Target, a peptidase S24/S26A/S26B/S26C domain-containing protein from Lachnospiraceae (possibly a single domain of it): MRNAHQVDTEEYLKAVSALIAEGREVTVPVRGGSMNPFLADNRDCVLLVPVPERLRRGDIVLFRRSSGQYVLHRIVAVRRSRPGGHEPVYFMRGDAQEMTEGPVARAQVRALAARVMRQGRWLTDRDLRVLFFRHLWCRRYFPRRAALAVYRLVRRITADRTADNLQDSR

Starting design, an 82-residue minibinder: ELKYSPENVEVKIIEIDGKEFLPIVARPEGEKAYLLVLLRLDDSKVYEFDVEMGGKVVARFRATLVSRDGLNAKYKVEKLPL

Computed backbone of the complex, before any changes:
């Protein structure tokens, strides 16, 4: 019996966005590799919560592009849309990506990724990886290209068998 | 609600563009991650669904309607054999 009632990705994220707009919180799996190495597909889930009054550099957010695509990326800069304006605009970048996307309007931001679940546990606010990616990774002086090269090399050496093995609970 | 209960799950049905959706939080047995499963509702009272991770089915469930008052519903969620 197939999953005749399961929705496609667009409907899924649209419904998630609607839940968040009602003030609910929803945990969703991470898909894709654009937030590597901090977030990984088949490893991590994120808690999506309503957008707070203030969004800051380092926050990970779900936003909707003008194309209608939903994207989970990190805010790397916050600016004003024009001189004398009070509305902020945001610039986004996946942790694994080189290119910055923006300006993104606040109305396009649909949720904040407030916490990460990994291996059945919520990462704490004191987790060094959380602090490192929030405060250092997005800085322009940080050598992201070199760090990503090391990350990719380590993944290759440690063999994908361990990363894909769901039987470690046996 | 994001917490899981194997007996009864209280959920709020989401209405978008005239369609109704059932959000269920699932924790596949033997897995360490919580996954939100979203189902498009029709007139059915029982839904069977798979949870996939990395393209592989890791759990199967059956949700049976217990009660419904408007958009507030209670479902019994049972794990099915793989």
């Amino acid at each position: 019996m197939r999953n005749a009632h399961q929705v496609d990705t667009e409907e899924y994220l649209k419904a998630v966005s609607a839940l968040i707009a009602e003030g609910r919180e929803v945990t969703v799996p991470v898909r894709g590799g654009s937030m590597n190495p901090f977030l990984a597909d088949n490893r991590d889930c994120v808690l999506l919560v309503p957008v707070p009054e203030r969004l800051r550099r380092g926050d990970i957010v779900l936003f909707r592009r003008s194309s209608g695509q939903y994207v989970l990326h990190r805010i790397v800069a916050v600016r004003r849309s024009r001189p004398g304006g009070h509305e902020p605009v945001y610039f986004m970048r996946g942790d694994a990506q080189e290119m910055t996307e923006g300006p993104v309007a606040r109305a396009q931001v649909r949720a904040l990724a407030a916490r990460v679940m990994r291996q059945g546990r919520w990462l704490t606010d004191r987790d060094l990886r959380v602090l490192f990616f929030r405060h250092l990774w997005c800085r322009r002086y940080f050598p992201r290209r070199a760090a990503l090269a090391v990350y990719r090399l380590v993944r290759r050496i440690t063999a994908d068998r361990t990363a894909d093995n769901l039987q470690d609970s046996r | 609600e994001l917490k899981y209960s194997p007996e009864n799950v209280e959920v709020k049905i989401i209405e978008i563009d005239g369609k109704e959706f059932l959000p269920i939080v699932a924790r596949p047995e033997g897995e360490k991650a919580y996954l939100l499963v979203l189902l498009r509702l029709d007139d059915s009272k029982v839904y069977e669904f798979d949870v996939e991770m990395g393209g592989k089915v890791v759990a199967r469930f059956r949700a049976t309607l217990v009660s419904r008052d408007g958009l507030n519903a209670k479902y019994k969620v049972e794990k099915l054999p793989l």

The site on the target comprised an N-terminal loop (R2, N3, H5 to D8), a helix (E11, Y12, K14 to V16, L19), and R24 with the strand that follows it (E25 to T27). Nearby lay strand residues C45, L47 and M117 and loop residues R31, N42 to D44, G120 and W122.

All structures and outcomes here were computed from predicted interfaces, and none was measured. The starting design, which had no reliable placement on the target, served as the first running best.

## Variant 1

The binder replacements A33L, in a loop, and F49L, in strand 4, together underperformed the starting design in silico. One enlarged a small side chain and the other exchanged an aromatic ring for an aliphatic group. Neither design docked convincingly, so no contact could explain the drop.

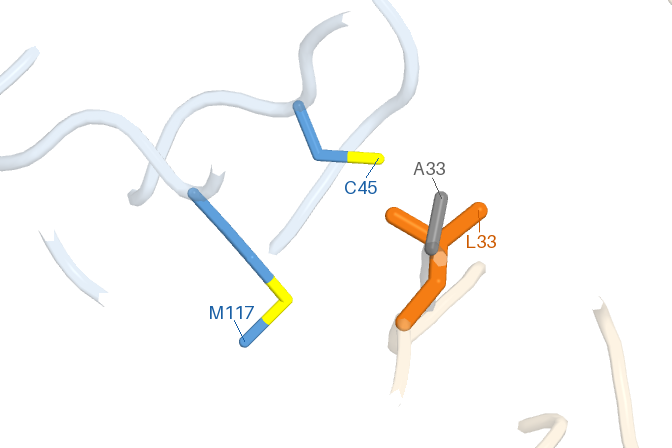
A33L near target C45 and M117, with the old side chain in gray, the new one in orange and target residues in blue. Dashes in these pictures mark polar contacts in a single prediction; only those that persist from model to model count as bonds in the text.

## Variant 2

With K12P in strand 1 and E31D in a loop, the binder underperformed in silico. Proline lacks a backbone NH and often disrupts strands, which may have mattered. The pose stayed uncertain, however, and the two replacements could not be separated.

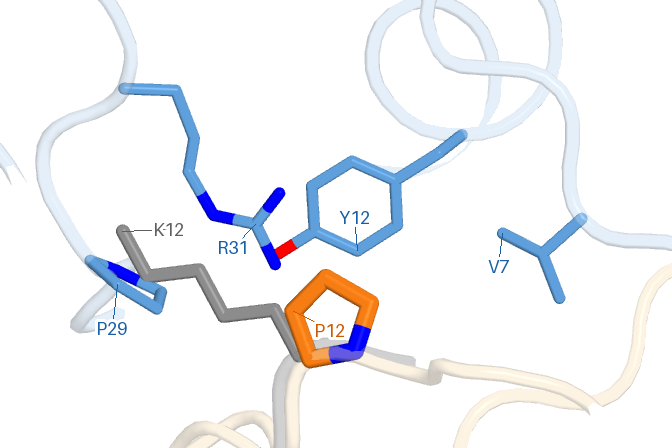
K12P with target V7, Y12, P29 and R31, the old binder overlaid on the new pose.

## Variant 3

The binder loop replacements L2I and D17Y also underperformed the starting design in silico. The first moved a branch point, while the second traded a negative charge for an aromatic ring. Without a dependable pose, the cause remained unclear.

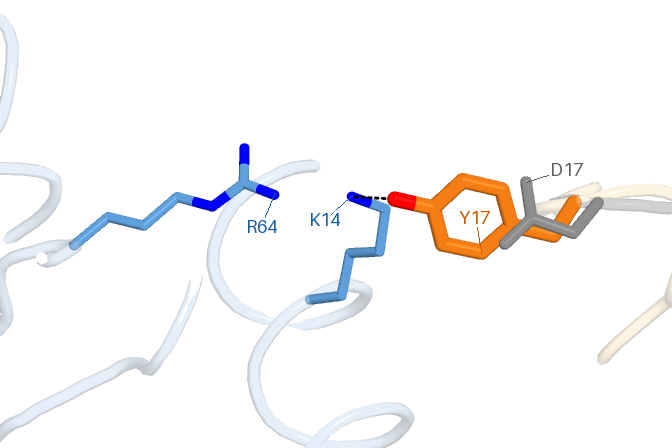
D17Y with target K14 and R64, the old binder overlaid on the new pose.

## Variant 4

E1M, L2I and P81K, all in loops at the binder's ends, left performance in silico about level. Removing an acid and adding a base did not settle the binder on the target, and the starting design remained the running best.

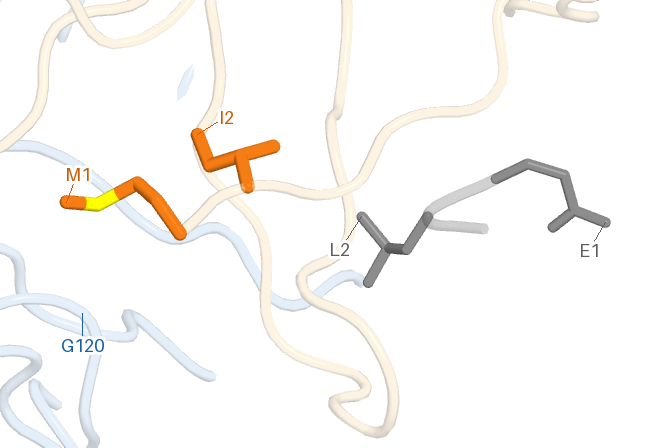
L2I and E1M near target G120, the old binder overlaid on the new pose.

## Variant 5

This variant combined P23L in strand 2, Y34D in strand 3 and M53E in strand 4 of the binder. It outperformed the starting design in silico by a wide margin, and all three replacements were carried forward.

A defined pose appeared. Binder L23 rested against L19 of the target helix, and binder E53 lay against target M117. Binder D34 formed a salt bridge with target R24, and its backbone hydrogen-bonded to that of target E25 and T27, as in paired strands. Removing the proline may have regularized strand 2 while adding a hydrophobic contact, but no single replacement could be credited.

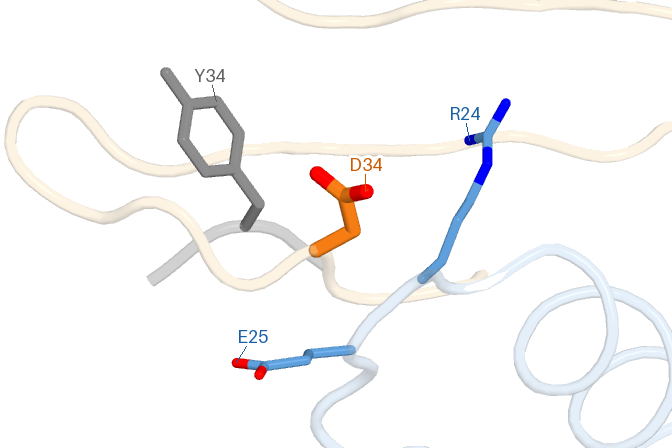
Y34D with target R24 and E25, the old binder overlaid on the new pose.

## Variant 6

L39Q in strand 3 and E48Y in strand 4 underperformed the running best heavily in silico. Binder L39 had leaned on target N3 and H5, and binder E48 had made a backbone hydrogen bond to target N3. After the change, the pose could no longer be trusted. Both positions faced the target's N-terminal loop, suggesting that this region helped to anchor the binder.

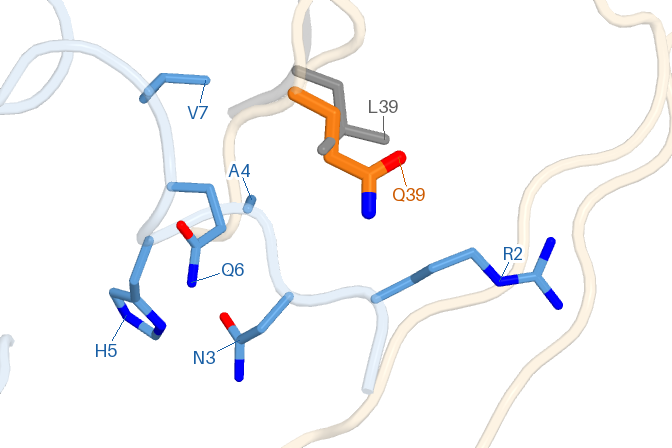
L39Q beside the target stretch from R2 to V7.

## Variant 7

Next came D34Y and L39Y in strand 3 with D42N in a loop, a set that greatly underperformed in silico. Binder D34 had engaged target R24, E25 and T27, binder L39 had covered target N3 and H5, and binder D42 had hydrogen-bonded to target H5. The variant had no well-defined placement. Removing two acids and adding two bulky rings altered both ends of strand 3 at once, leaving the responsible change unknown.

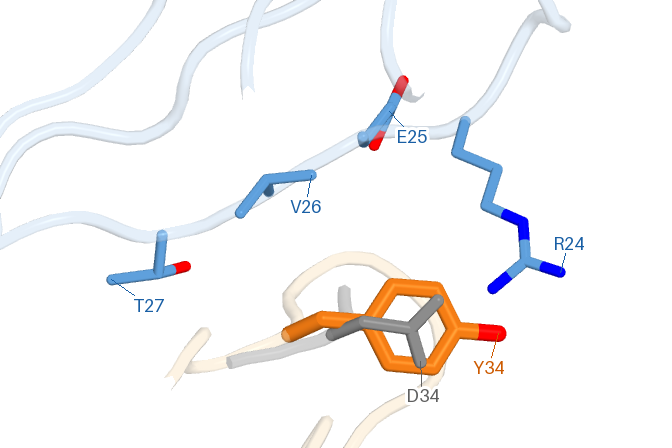
D34Y beside target R24, E25, V26 and T27.

## Variant 8

The pair L2Y, in the binder's N-terminal loop, and L39M, in strand 3, underperformed in silico. Binder L2 had touched target M117, whereas Y2 found no lasting partner. Binder M39 kept the contact with target H5 but not with N3, and the backbone hydrogen bond from binder E48 to target N3 also disappeared. A new hydrogen bond between binder E31 and target W122 evidently did not compensate. Methionine was compatible with a defined pose, though it may have fitted the target loop less well than leucine.

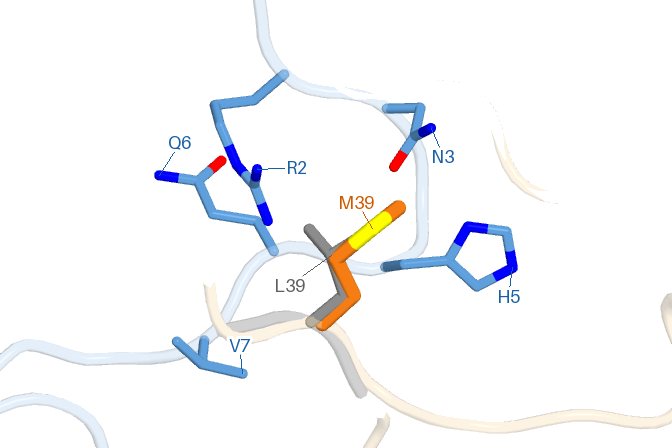
L39M with target R2, N3, H5, Q6 and V7.

## Variant 9

Combining E29K in a loop with D34Y in strand 3 gave a binder that underperformed the running best in silico. Binder position 29 had no persistent target contact before or after. Binder Y34 lay against target T27 and M117, giving up aspartate's salt bridge to R24 and its backbone bonds to E25 and T27.

The strand pairing appeared to slip. Binder A33 and L35 now bonded to the backbone of target T27, and binder L35 took over from L36 against target Y12. Binder L2 also left target M117. Aspartate may therefore have favored a better strand alignment. Because a pose survived here, D34Y alone probably did not explain its loss in variant 7.

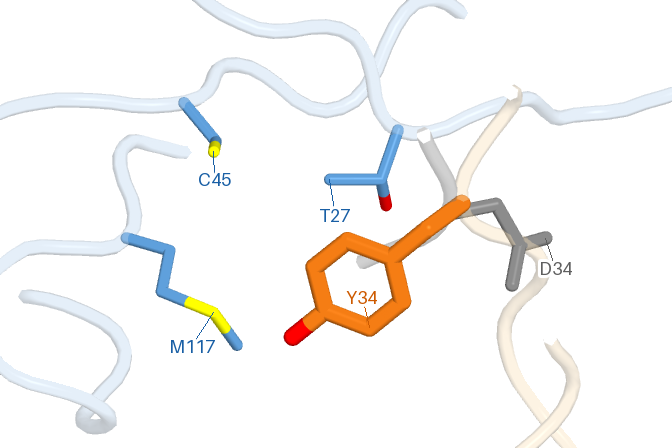
D34Y with target T27, C45 and M117, the old binder overlaid on the new pose.

## Variant 10

S44N in a loop and Y47W in strand 4 produced a binder that underperformed sharply in silico. Binder S44 had grazed target H5, while N44 made no stable contact. Binder Y47 had sat firmly against H5, but W47 only brushed target N3 and H5. The neighboring binder E48 lost its backbone hydrogen bond to target N3, although binder K19 gained a salt bridge with target E11. The larger indole may have been a poor fit beside the target loop.

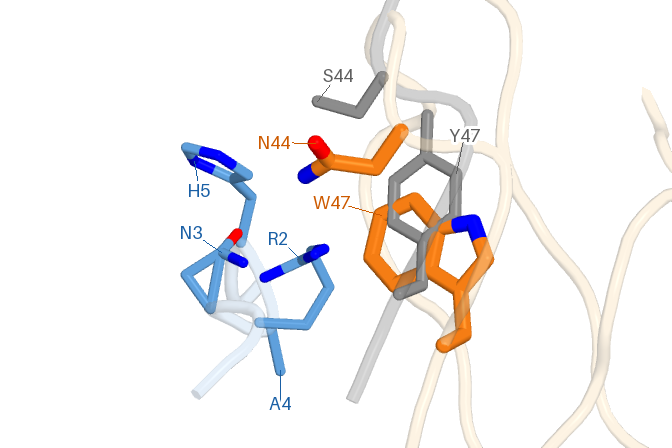
Y47W and S44N with target R2, N3, A4 and H5.

## Variant 11

With E1N at the N-terminus and L36I in strand 3, the binder outperformed the running best in silico, and both replacements were kept. Neither E1 nor N1 engaged the target consistently. Binder I36 retained leucine's backbone hydrogen bond to target Y12 and its hydrophobic contacts with Y12, L19 and V26, but not V16. Binder L38 gained contact with target E11, while binder L2 lost target M117.

These shifts did not clearly account for the gain. Isoleucine's β-branched side chain favors strands and may have steadied this part of the interface.

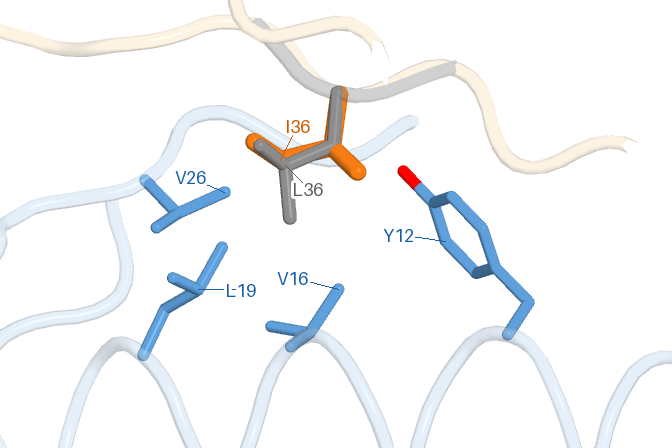
L36I among target Y12, V16, L19 and V26.

## Variant 12

L35P and R40K in strand 3, together with G54N in a loop, underperformed the running best in silico. Binder position 35 touched target T27 only lightly in either form. Binder K40 kept arginine's backbone pairing and contact with target H5 and added contacts with Q6 and V7, but lost the salt bridge to E11.

Binder G54 had skimmed target N42, R43 and C45. N54 instead hydrogen-bonded to the backbones of target R43, M117 and G120 and lay against R43 and R118, while binder A33 reached target W122. The added contacts were not enough, perhaps because the shorter lysine missed target E11 or because proline strained the pairing strand.

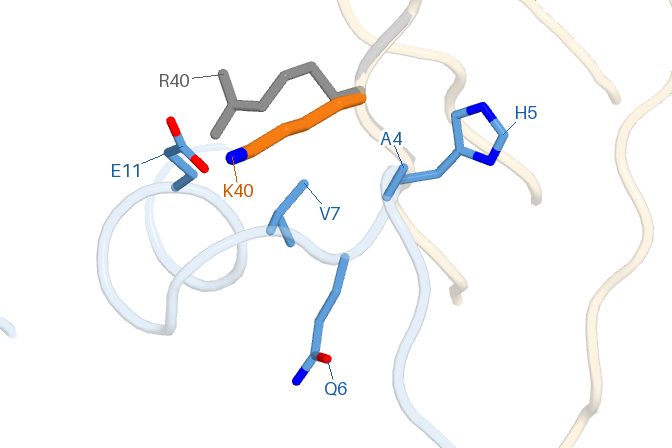
R40K with target A4, H5, Q6, V7 and E11.

## Variant 13

F21L and V25M, both in binder strand 2, far outperformed the running best in silico and were carried forward. Binder F21 had pressed against target V7 and E11, whereas L21 merely brushed V7. Binder position 25 stayed in glancing contact with target R24.

The gains lay elsewhere: binder D17 met target K14, binder A33 met target V26, and binder I36 paired its backbone with target T27. Meanwhile, binder E10 and D34 lost their salt bridges to target R24, and D34 lost its backbone bond to target E25. The smaller residue at 21 may have let the binder settle differently, though its effect was not isolated. The R24 salt bridges appeared dispensable.

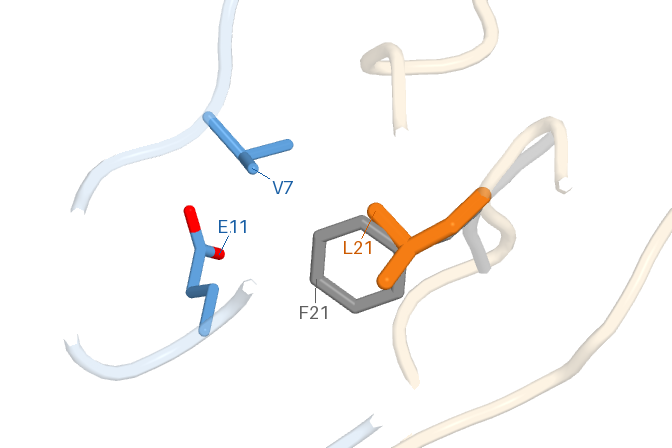
F21L with target V7 and E11.

## Variant 14

The binder bearing K19A in strand 2 and L39V in strand 3 underperformed in silico. Binder K19 had formed a salt bridge with target E11, which alanine could only graze. Binder V39 still contacted target H5, as leucine had. Binder D17 lost its close contact with target K14, and binder R40 lost target V7. Binder D34 regained its salt bridge to target R24, but binder R27 also brought a like charge near that arginine. The missing charge pair on the target helix was a plausible cause, although valine may have contributed.

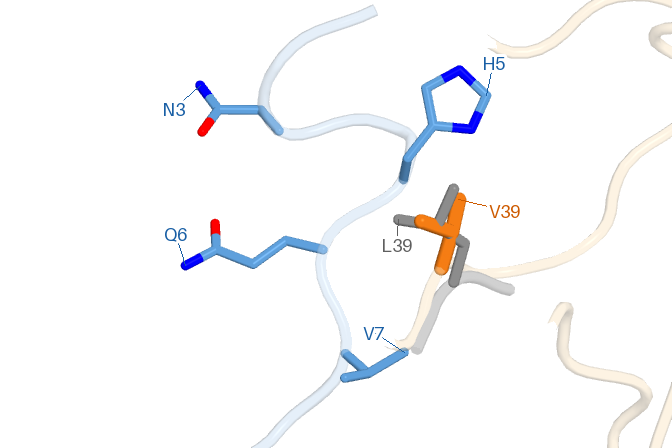
L39V with target N3, H5, Q6 and V7.

## Variant 15

D17Q in a loop and F49R in strand 4 underperformed the running best in silico by a large margin. Binder Q17 still lay against target K14 but, being neutral, could not keep aspartate's salt bridge. Binder F49 had hardly reached target N3, while R49 hydrogen-bonded to target H5.

Farther away, binder L35 gained contact with target T27, but binder I36 lost its backbone pairing there. Binder A33 left target V26, and binder E53 left target M117. These scattered losses suggested a shifted binder, whether from the missing charge pair or from putting a charge at a hydrophobic strand position.

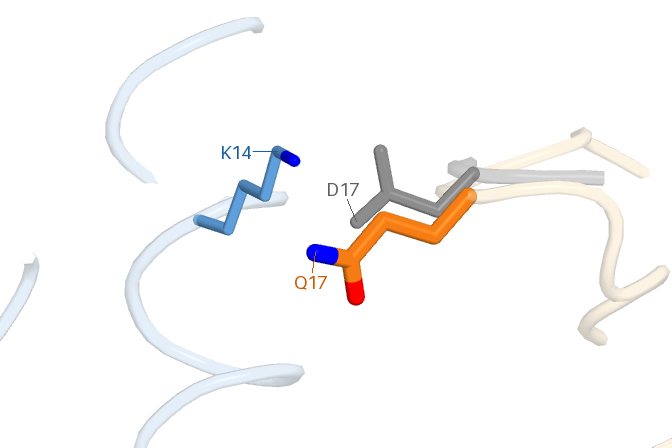
D17Q with target K14.

## The best design

Variant 13 was the best overall, carrying E1N, F21L, P23L, V25M, Y34D, L36I and M53E. It far outperformed the starting design in silico, with a confidently predicted interface.

Final sequence: NLKYSPENVEVKIIEIDGKELLLIMARPEGEKADLIVLLRLDDSKVYEFDVEEGGKVVARFRATLVSRDGLNAKYKVEKLPL

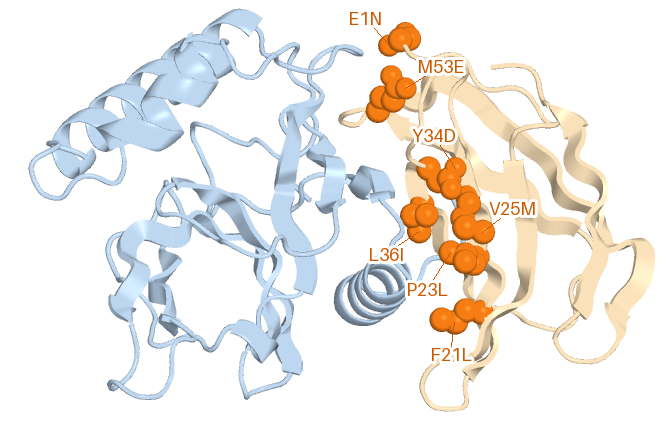
The final complex, with the target in pale blue, the binder in pale orange and side chains that differ from the start as orange spheres.

## What the predictions favored

The predictions favored an interface built on binder strand 3, with backbone pairing from D34 and I36 to target T27 and from R40 to target H5. Aliphatic side chains suited the hydrophobic patch: binder I36 against target Y12, V16, L19 and V26, binder L38 against target V7, Y12 and A15, and binder L23 against target L19. Binder I16 added contact with target K14 and A15. Leucine at binder position 21 and methionine at 25 were favored as a pair.

Along the target helix, the favored charges were an acid at binder 17 for target K14, and lysine at binder 19 and arginine at 40 for target E11. Target H5 was best served by binder L39, D42 and Y47, with binder E48 holding target N3 through a backbone hydrogen bond.

Changes to avoid, each tested only in combination, included replacing binder L39, enlarging Y47, putting proline in strand 3, restoring tyrosine at 34 and removing the charge pairs with the target helix. Extra contacts at the edge of the site, or a salt bridge to target R24, did not by themselves signal stronger predicted binding.